# Nanobody substitutions at a mixed acidic and hydrophobic site on RimM

This site on ribosome maturation factor RimM, from an unclassified Helicobacter, mixes carboxylates with hydrophobic side chains and exposed backbone. A binder must cover the nonpolar surface while replacing the hydrogen bonds that polar groups lose when water is displaced.

Target sequence: MLLVLRLGASVGVKGLMRFTLISDFPEFLKVGRVLYSKTLKSFEIAYISLEKSHIGFKDVNSLESAKLLTNTELFASEDESKKELLLKEDEYFYDDVVGLSVIEDSKVLGKVVDIQRINTTDYLHVKTPEGKIFLLPYIDRFVLKIDLESKSLFSIDALYLLP

Starting nanobody: DVQLVESGGGSVQAGGSLRLSCAASGKTSSIYSMGWFRQAPGKEREGVAAGSRRSGSTYYADSVKGRFTVSLDNAENTVYLQMNSLKPEDTALYYCAASRYISKRRGVFENFDYWGQGTQVTVSS

Co-folded model of the target and the binder:
Amino acid sequence: MLLVLRLGASVGVKGLMRFTLISDFPEFLKVGRVLYSKTLKSFEIAYISLEKSHIGFKDVNSLESAKLLTNTELFASEDESKKELLLKEDEYFYDDVVGLSVIEDSKVLGKVVDIQRINTTDYLHVKTPEGKIFLLPYIDRFVLKIDLESKSLFSIDALYLLP
Amino acid sequence: DVQLVESGGGSVQAGGSLRLSCAASGKTSSIYSMGWFRQAPGKEREGVAAGSRRSGSTYYADSVKGRFTVSLDNAENTVYLQMNSLKPEDTALYYCAASRYISKRRGVFENFDYWGQGTQVTVSS
Repeated sequence: MLLVLRLGASVGVKGLMRFTLISDFPEFLKVGRVLYSKTLKSFEIAYISLEKSHIGFKDVNSLESAKLLTNTELFASEDESKKELLLKEDEYFYDDVVGLSVIEDSKVLGKVVDIQRINTTDYLHVKTPEGKIFLLPYIDRFVLKIDLESKSLFSIDALYLLP
Repeated sequence: DVQLVESGGGSVQAGGSLRLSCAASGKTSSIYSMGWFRQAPGKEREGVAAGSRRSGSTYYADSVKGRFTVSLDNAENTVYLQMNSLKPEDTALYYCAASRYISKRRGVFENFDYWGQGTQVTVSS
């Protein structure tokens, strides 16, 4: 179990509370995530604002119930934290991926001009130097890594997808 | 950041229709997708319908396919949920959500980082 935050004073009358962030991984704090006290009581996040340092929990809906939680330390599952960290490594803002050069074996295959989600997979629309468009699935089978500093996406086996 | 405000909830008899609206404000240009979730008392929050702002692609939970239609108005930064042939099982608090991310490993209804406060839909038999 990993210490994530400490609850502070209640905010308003609807059960919101201030918190102090302790974890170096604030992105774990999302609506639907479950945190635990030292006594293993569970708290499901129903509202979170990192900007305001405010948090609210399912079934903690009153000033009275929120006040009982002041100074409570909350912990995250180590396994769930590791899983989320791995998922975050492959997450990018849409705007940061459009415009990347697609490179395979030192050859530029084209630039990402758009992204379309088809079924459960994001497909990159890659415009070749000749002006044709092919779809590159954003999955491990075809995408090795993204390097935002060099504005590059490194692919594998994408030559078989060329028109 | 982004703020989401739902409207259009209410009470209706089984077989009826409702249309939910969700207006986004703030830094809306960063939004890649928008969607609808619901949570009935005592149940987990579940994805209902989602749409991509860029491609117009839409996705539905199996329980609502053919009855619900999600649509997006990018000019107004608004997502709609048209709910037809409503059943008592559709009774829930309905939330609007938005995402800025693409991902290799998350599903269509995962990784939404902006949430509305919800609007109640009640379907009586």

None of these binders has been made or assayed; all structures and outcomes are computed. Numbering is sequential along each chain and follows no antibody scheme. Substitutions are always in the binder, and each mutant is built on and compared with the reference, the best design so far.

## 1. Tyr101 to Asp

Tyr101, in CDR3, rests against target Glu91 and Phe93. The substitution is a heavy loser for predicted binding. No reliable pose emerges, plausibly because a carboxylate replaces nonpolar packing beside an acidic residue.

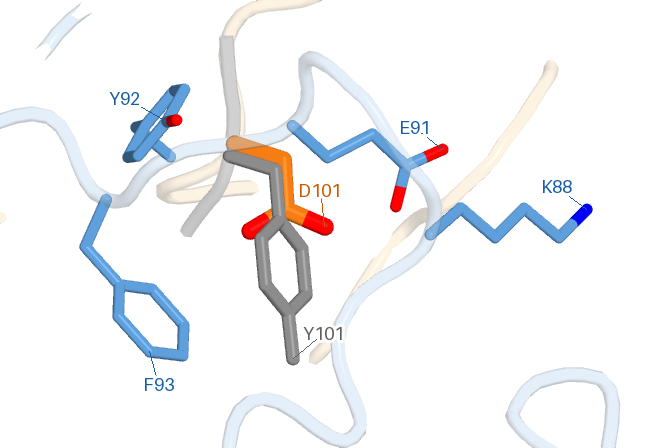
Tyr101 to Asp near target Glu91 and Phe93, with the old side chain gray, the new one orange and target residues blue. Throughout, dashed lines are the polar contacts of just the one model drawn; the text counts only contacts that most of the models share.

## 2. Ser55 to Gln and Arg106 to Gly

Ser55 in CDR2 touches target Gln116; Arg106 in CDR3 pairs with target Glu84 and Glu91 but lies near Lys30. This mutant is a keeper, predicted to bind better, and becomes the reference. Gln55 hydrogen-bonds to target Gln116 through its backbone, while Gly106 makes little contact. Relief of charge repulsion, also seen between binder Asp1 and target Glu51, may outweigh the lost salt bridges, though neither substitution is isolated.

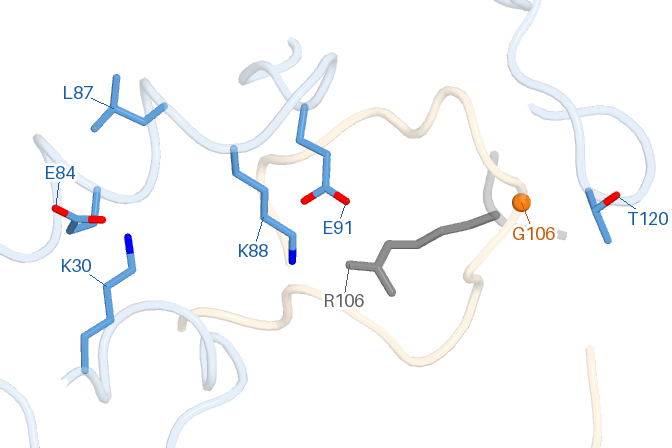
Arg106 to Gly near target Lys30, Glu84 and Glu91.

## 3. Ser33 to Tyr and Arg100 to Tyr

Ser33 in CDR1 grazes target Arg117; Arg100 in CDR3 contacts target Phe93 and the Tyr94 backbone. Introducing both tyrosines sharply decreases predicted affinity. The complex cannot be modelled confidently, so crowding by either ring is only a conjecture.

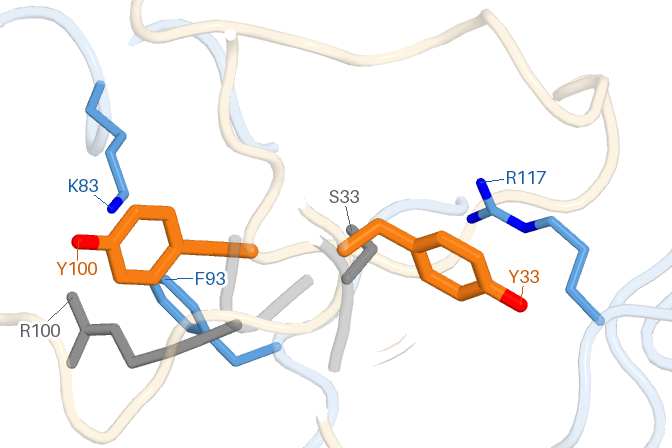
Ser33 to Tyr and Arg100 to Tyr near target Phe93 and Arg117.

## 4. Asn111 to Asp

Asn111 in CDR3 hydrogen-bonds to target Glu91. What the substitution produces is weaker predicted binding. Aspartate keeps the shape but replaces a hydrogen-bond donor with a negative charge, which probably repels that glutamate.

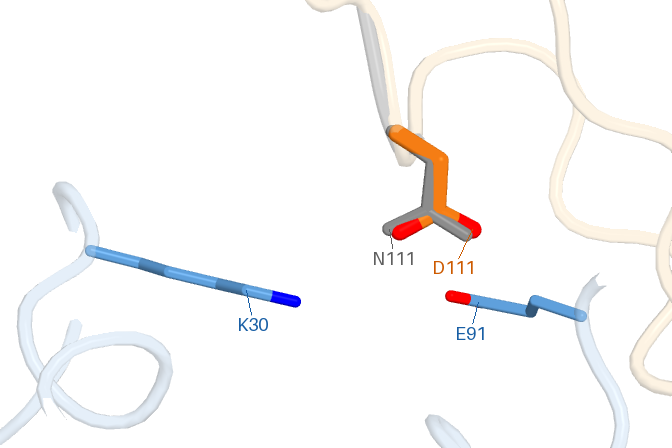
Asn111 to Asp near target Lys30 and Glu91, with the old binder overlaid on the new pose.

## 5. Tyr59 to Leu and Asn111 to Met

Tyr59 in CDR2 lies against target Arg117, Asn119 and Thr120, bonding to the Asn119 backbone; Asn111 bonds to target Glu91. The pair counts as a loser for modelled binding. Leu59 has no lasting contact, and Met111 merely touches the glutamate. Losing either hydrogen bond could be responsible.

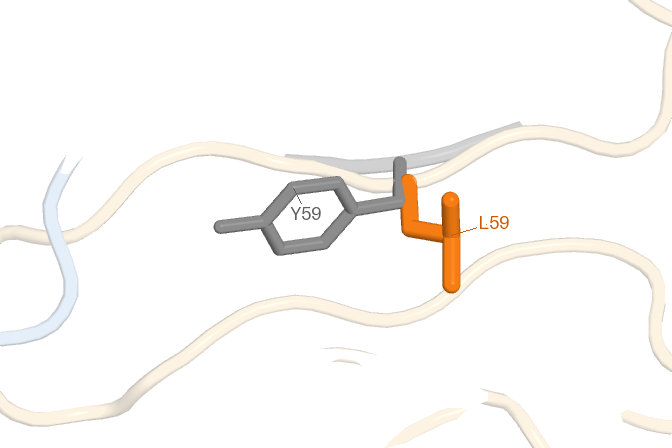
Tyr59 to Leu, with the old binder overlaid on the new pose and no target residue close enough to draw.

## 6. Tyr101 to Gly

In the reference, Tyr101 covers target Glu91, Tyr92 and Phe93. This mutant is dropped, with far worse predicted binding. It has no dependable pose; glycine removes the packing side chain and may also loosen the loop.

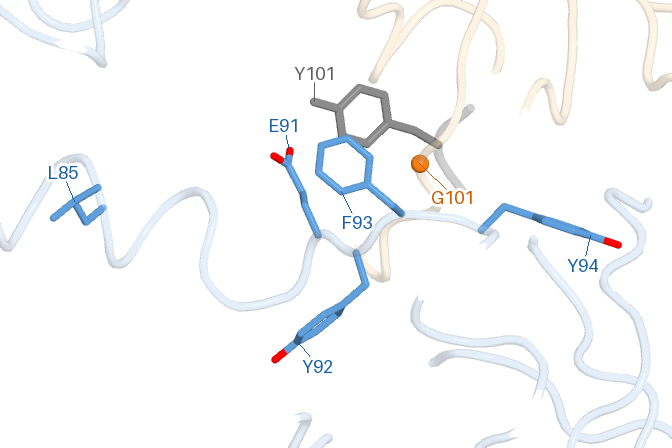
Tyr101 to Gly near target Glu91, Tyr92 and Phe93.

## 7. Tyr59 to Trp and Lys104 to Met

Tyr59 bonds to the target Asn119 backbone. Lys104 in CDR3 forms salt bridges with target Asp90 and Asp140 and bonds to the Val143 backbone. Introducing the pair greatly decreases computed affinity. Trp59 retains its hydrogen bond, whereas Met104 keeps the packing but loses the polar interactions. The missing ammonium group is the likelier cause, although tryptophan may contribute.

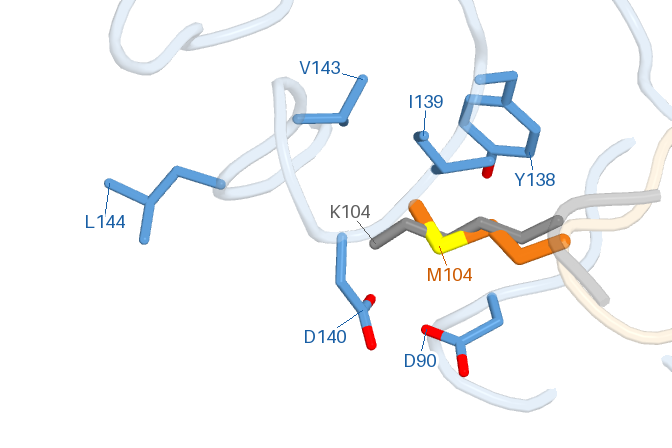
Lys104 to Met near target Asp90, Asp140 and Val143.

## 8. Tyr101 to Ile

The Tyr101 side chain spans target Glu91 through Phe93. What isoleucine produces is tighter predicted binding, and this mutant becomes the reference. Ile101 keeps contact with target Glu91 and Phe93 and reaches Leu87. A compact, branched hydrophobe apparently fits this patch better than a ring.

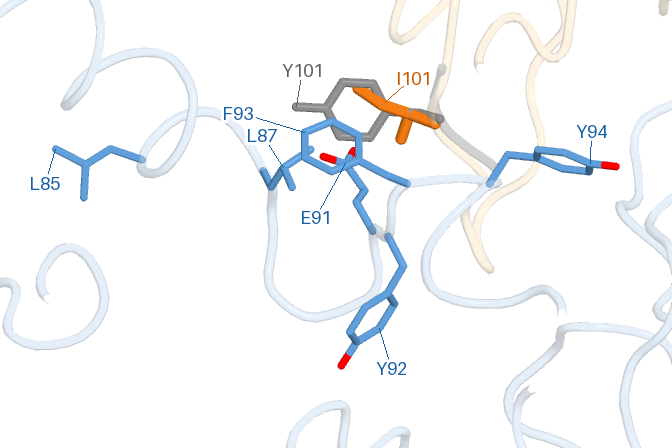
Tyr101 to Ile near target Leu87, Glu91 and Phe93.

## 9. Tyr32 to Met and Gly107 to Gln

Tyr32 in CDR1 touches target Tyr94 and Ile115 and hydrogen-bonds to Asp122 and the Arg117 backbone. In CDR3, the Gly107 backbone also bonds to target Arg117. The pair is about neutral for predicted binding and is not retained. Those bonds disappear, but Met32 preserves much of the packing, and new bonds from binder Ser33 and Ser52 to target Arg117 may compensate.

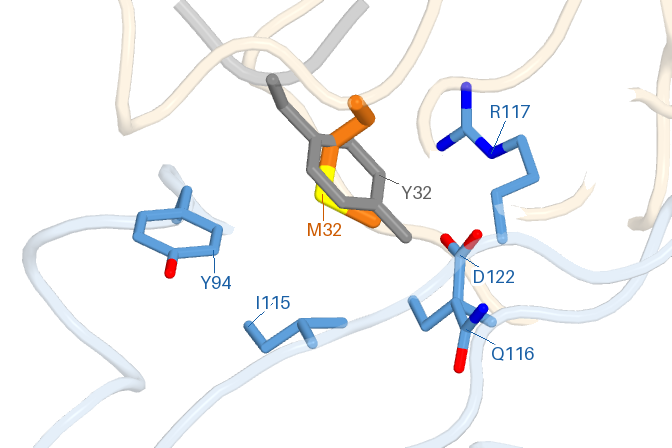
Tyr32 to Met near target Tyr94, Ile115, Arg117 and Asp122.

## 10. Ser30 to Asn and Ile101 to Leu

Ser30 in CDR1 skims target Tyr94 and Asp95; Ile101 contacts target Leu87, Glu91 and Phe93. The mutant is discarded, as it is expected to bind far worse. Asn30 gains a bond to target Asp95, but Leu101 retains only target Phe93, and binder Ser57 and Tyr59 lose bonds to the target backbone. Branching at position 101 may matter, though the two effects are not separated.

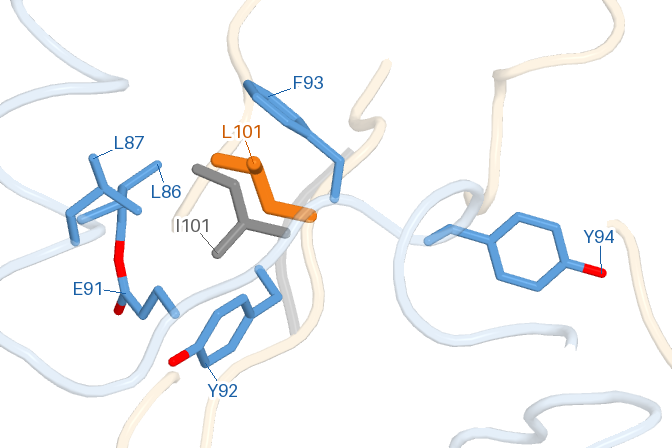
Ile101 to Leu near target Leu87, Glu91 and Phe93.

## 11. Arg54 to Leu

Arg54 in CDR2 forms a salt bridge with target Asp114. Introducing leucine decreases predicted affinity. Leu54 leans on target Gln116 instead, probably a poor exchange for a polar contact with the aspartate.

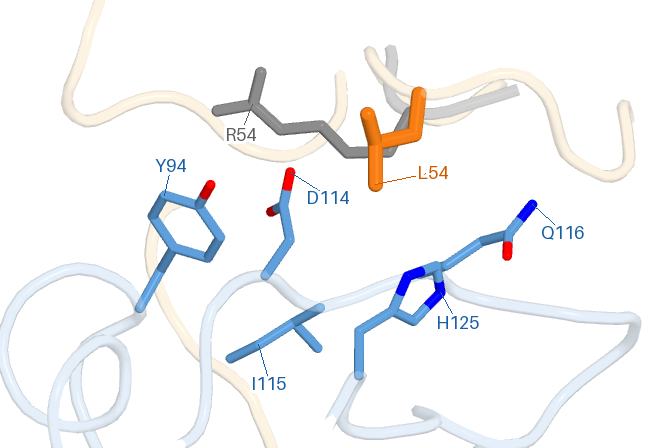
Arg54 to Leu near target Asp114 and Gln116.

## 12. Arg100 to Leu

Arg100 lies on target Phe93 and pairs backbone to backbone with Tyr94. What leucine produces is essentially unaltered modelled binding, so the reference stands. The backbone bond survives without the packing, suggesting that the arginine side chain is dispensable.

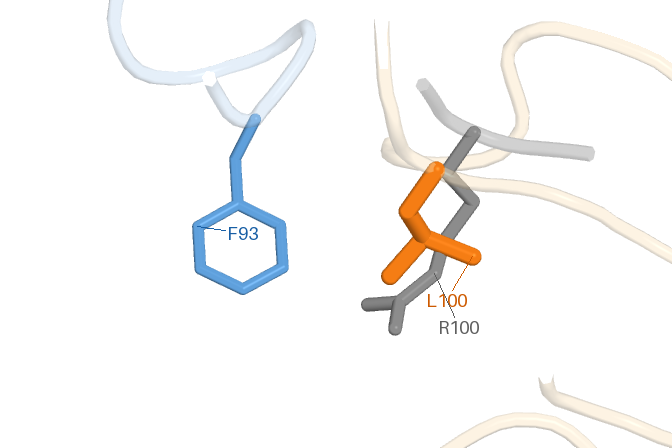
Arg100 to Leu beside target Phe93.

## 13. Ser33 to Gln

Ser33 has no persistent target contact in the reference. Glutamine is a loser for predicted binding. It reaches target Arg117, but binder Tyr32 stops packing there and Ser57 loses its bonds to the target backbone. The larger side chain seems to displace more useful contacts.

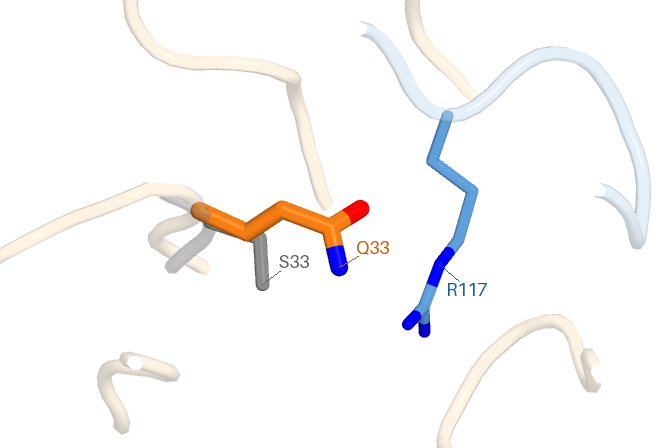
Ser33 to Gln beside target Arg117.

## 14. Arg100 to Ile and Ile102 to Leu

Arg100 touches target Phe93; Ile102 in CDR3 nestles among target Tyr92, Val97, Ile115 and Tyr138. This mutant is dropped, with much weaker computed binding. Both positions keep their backbone bonds and most packing, so local contacts explain little. Binder Tyr32 and Ser57 lose bonds to the target backbone, perhaps reflecting a shifted fit.

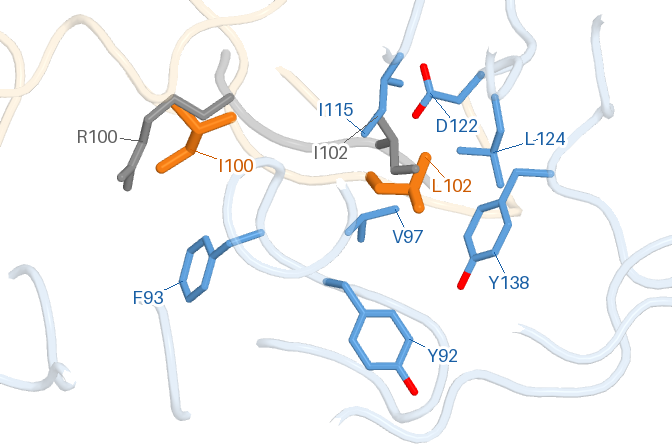
Arg100 to Ile and Ile102 to Leu near target Phe93, Val97, Ile115 and Tyr138.

## 15. Ile101 to Gly and Ser103 to Tyr

Ile101 meets target Leu87 and Phe93, while the Ser103 backbone in CDR3 bonds to target Asp122. Introducing both substitutions severely decreases predicted affinity. No trustworthy pose results. Glycine alone was damaging at position 101, so the tyrosine's effect cannot be judged.

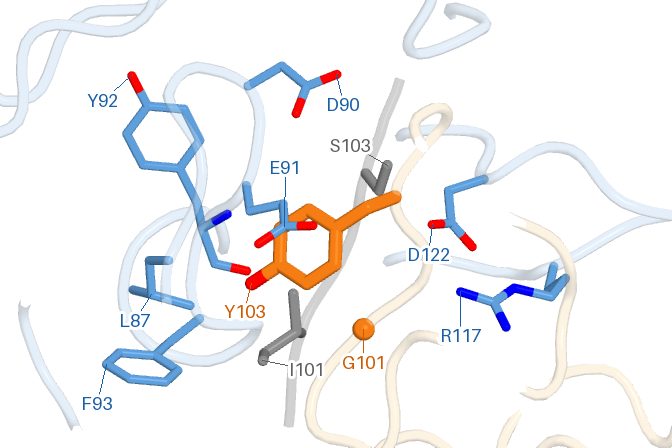
Ile101 to Gly and Ser103 to Tyr, overlaid on the reference pose near target Leu87, Phe93 and Asp122.

## 16. Ile102 to Phe and Lys104 to Leu

Ile102 sits against target Val97, Ile115 and Tyr138, and Lys104 pairs with target Asp140. What these substitutions produce is far weaker predicted binding. The binder's placement is uncertain; an oversized ring, the lost charge or both could be the cause.

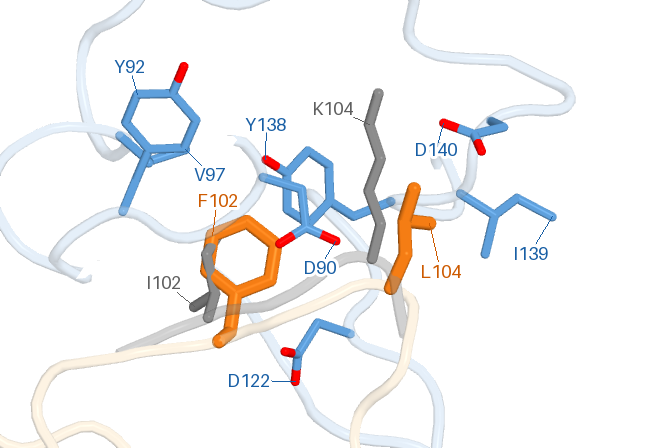
Ile102 to Phe and Lys104 to Leu, overlaid on the reference pose near target Val97, Tyr138 and Asp140.

## 17. Arg54 to Asn and Gly107 to Asp

Arg54 pairs with target Asp114, and the Gly107 backbone bonds to target Arg117. The combination is a winner for predicted binding and becomes the reference. Asn54 hydrogen-bonds to target Asp114, the Ile115 backbone and, through its own backbone, Gln116. Asp107 makes no stable contact. The new network plausibly outweighs the salt bridge, but neither substitution is tested alone.

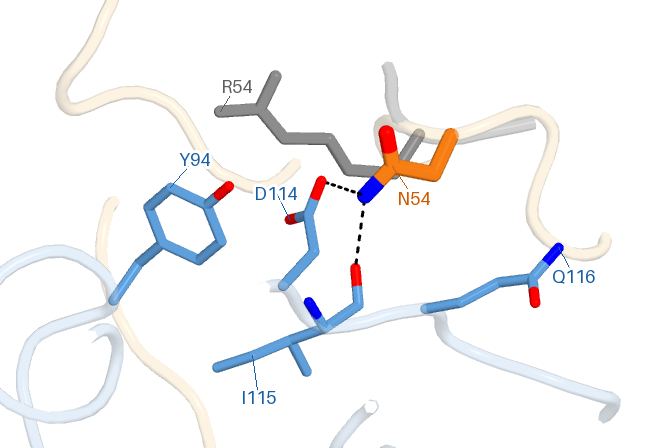
Arg54 to Asn near target Asp114, Ile115 and Gln116.

## What the predictions favor

The best design is mutant 17, predicted to bind far better than the start. It carries Arg54 to Asn, Ser55 to Gln, Tyr101 to Ile, Arg106 to Gly and Gly107 to Asp.

Final sequence: DVQLVESGGGSVQAGGSLRLSCAASGKTSSIYSMGWFRQAPGKEREGVAAGSRNQGSTYYADSVKGRFTVSLDNAENTVYLQMNSLKPEDTALYYCAASRIISKRGDVFENFDYWGQGTQVTVSS

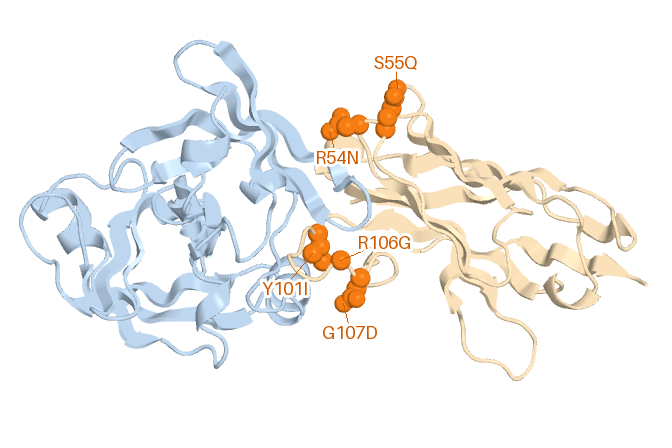
The final complex, with the target pale blue, the binder pale orange and substituted side chains as orange spheres.

The predictions favor a CDR3 that pairs with the backbone of target Tyr92 and Tyr94, packs isoleucines at binder positions 101 and 102, and presents Lys104 to target Asp140. Support for the side chains at 102 and 104 comes from contacts and double mutants only. Around this core, they favor hydrogen-bond donors at binder positions 54, 59 and 111, a small residue at 33, and Ser57 bonded to the target backbone. Binder positions 32 and 100 tolerate some change.

The models disfavor glycine or aspartate at binder position 101, negative charge beside target Glu91, and purely nonpolar replacements at binder positions 54, 59, 104 and 111. Even exchanging either core isoleucine for leucine warrants caution, since both mutants containing such a change are predicted to bind far worse.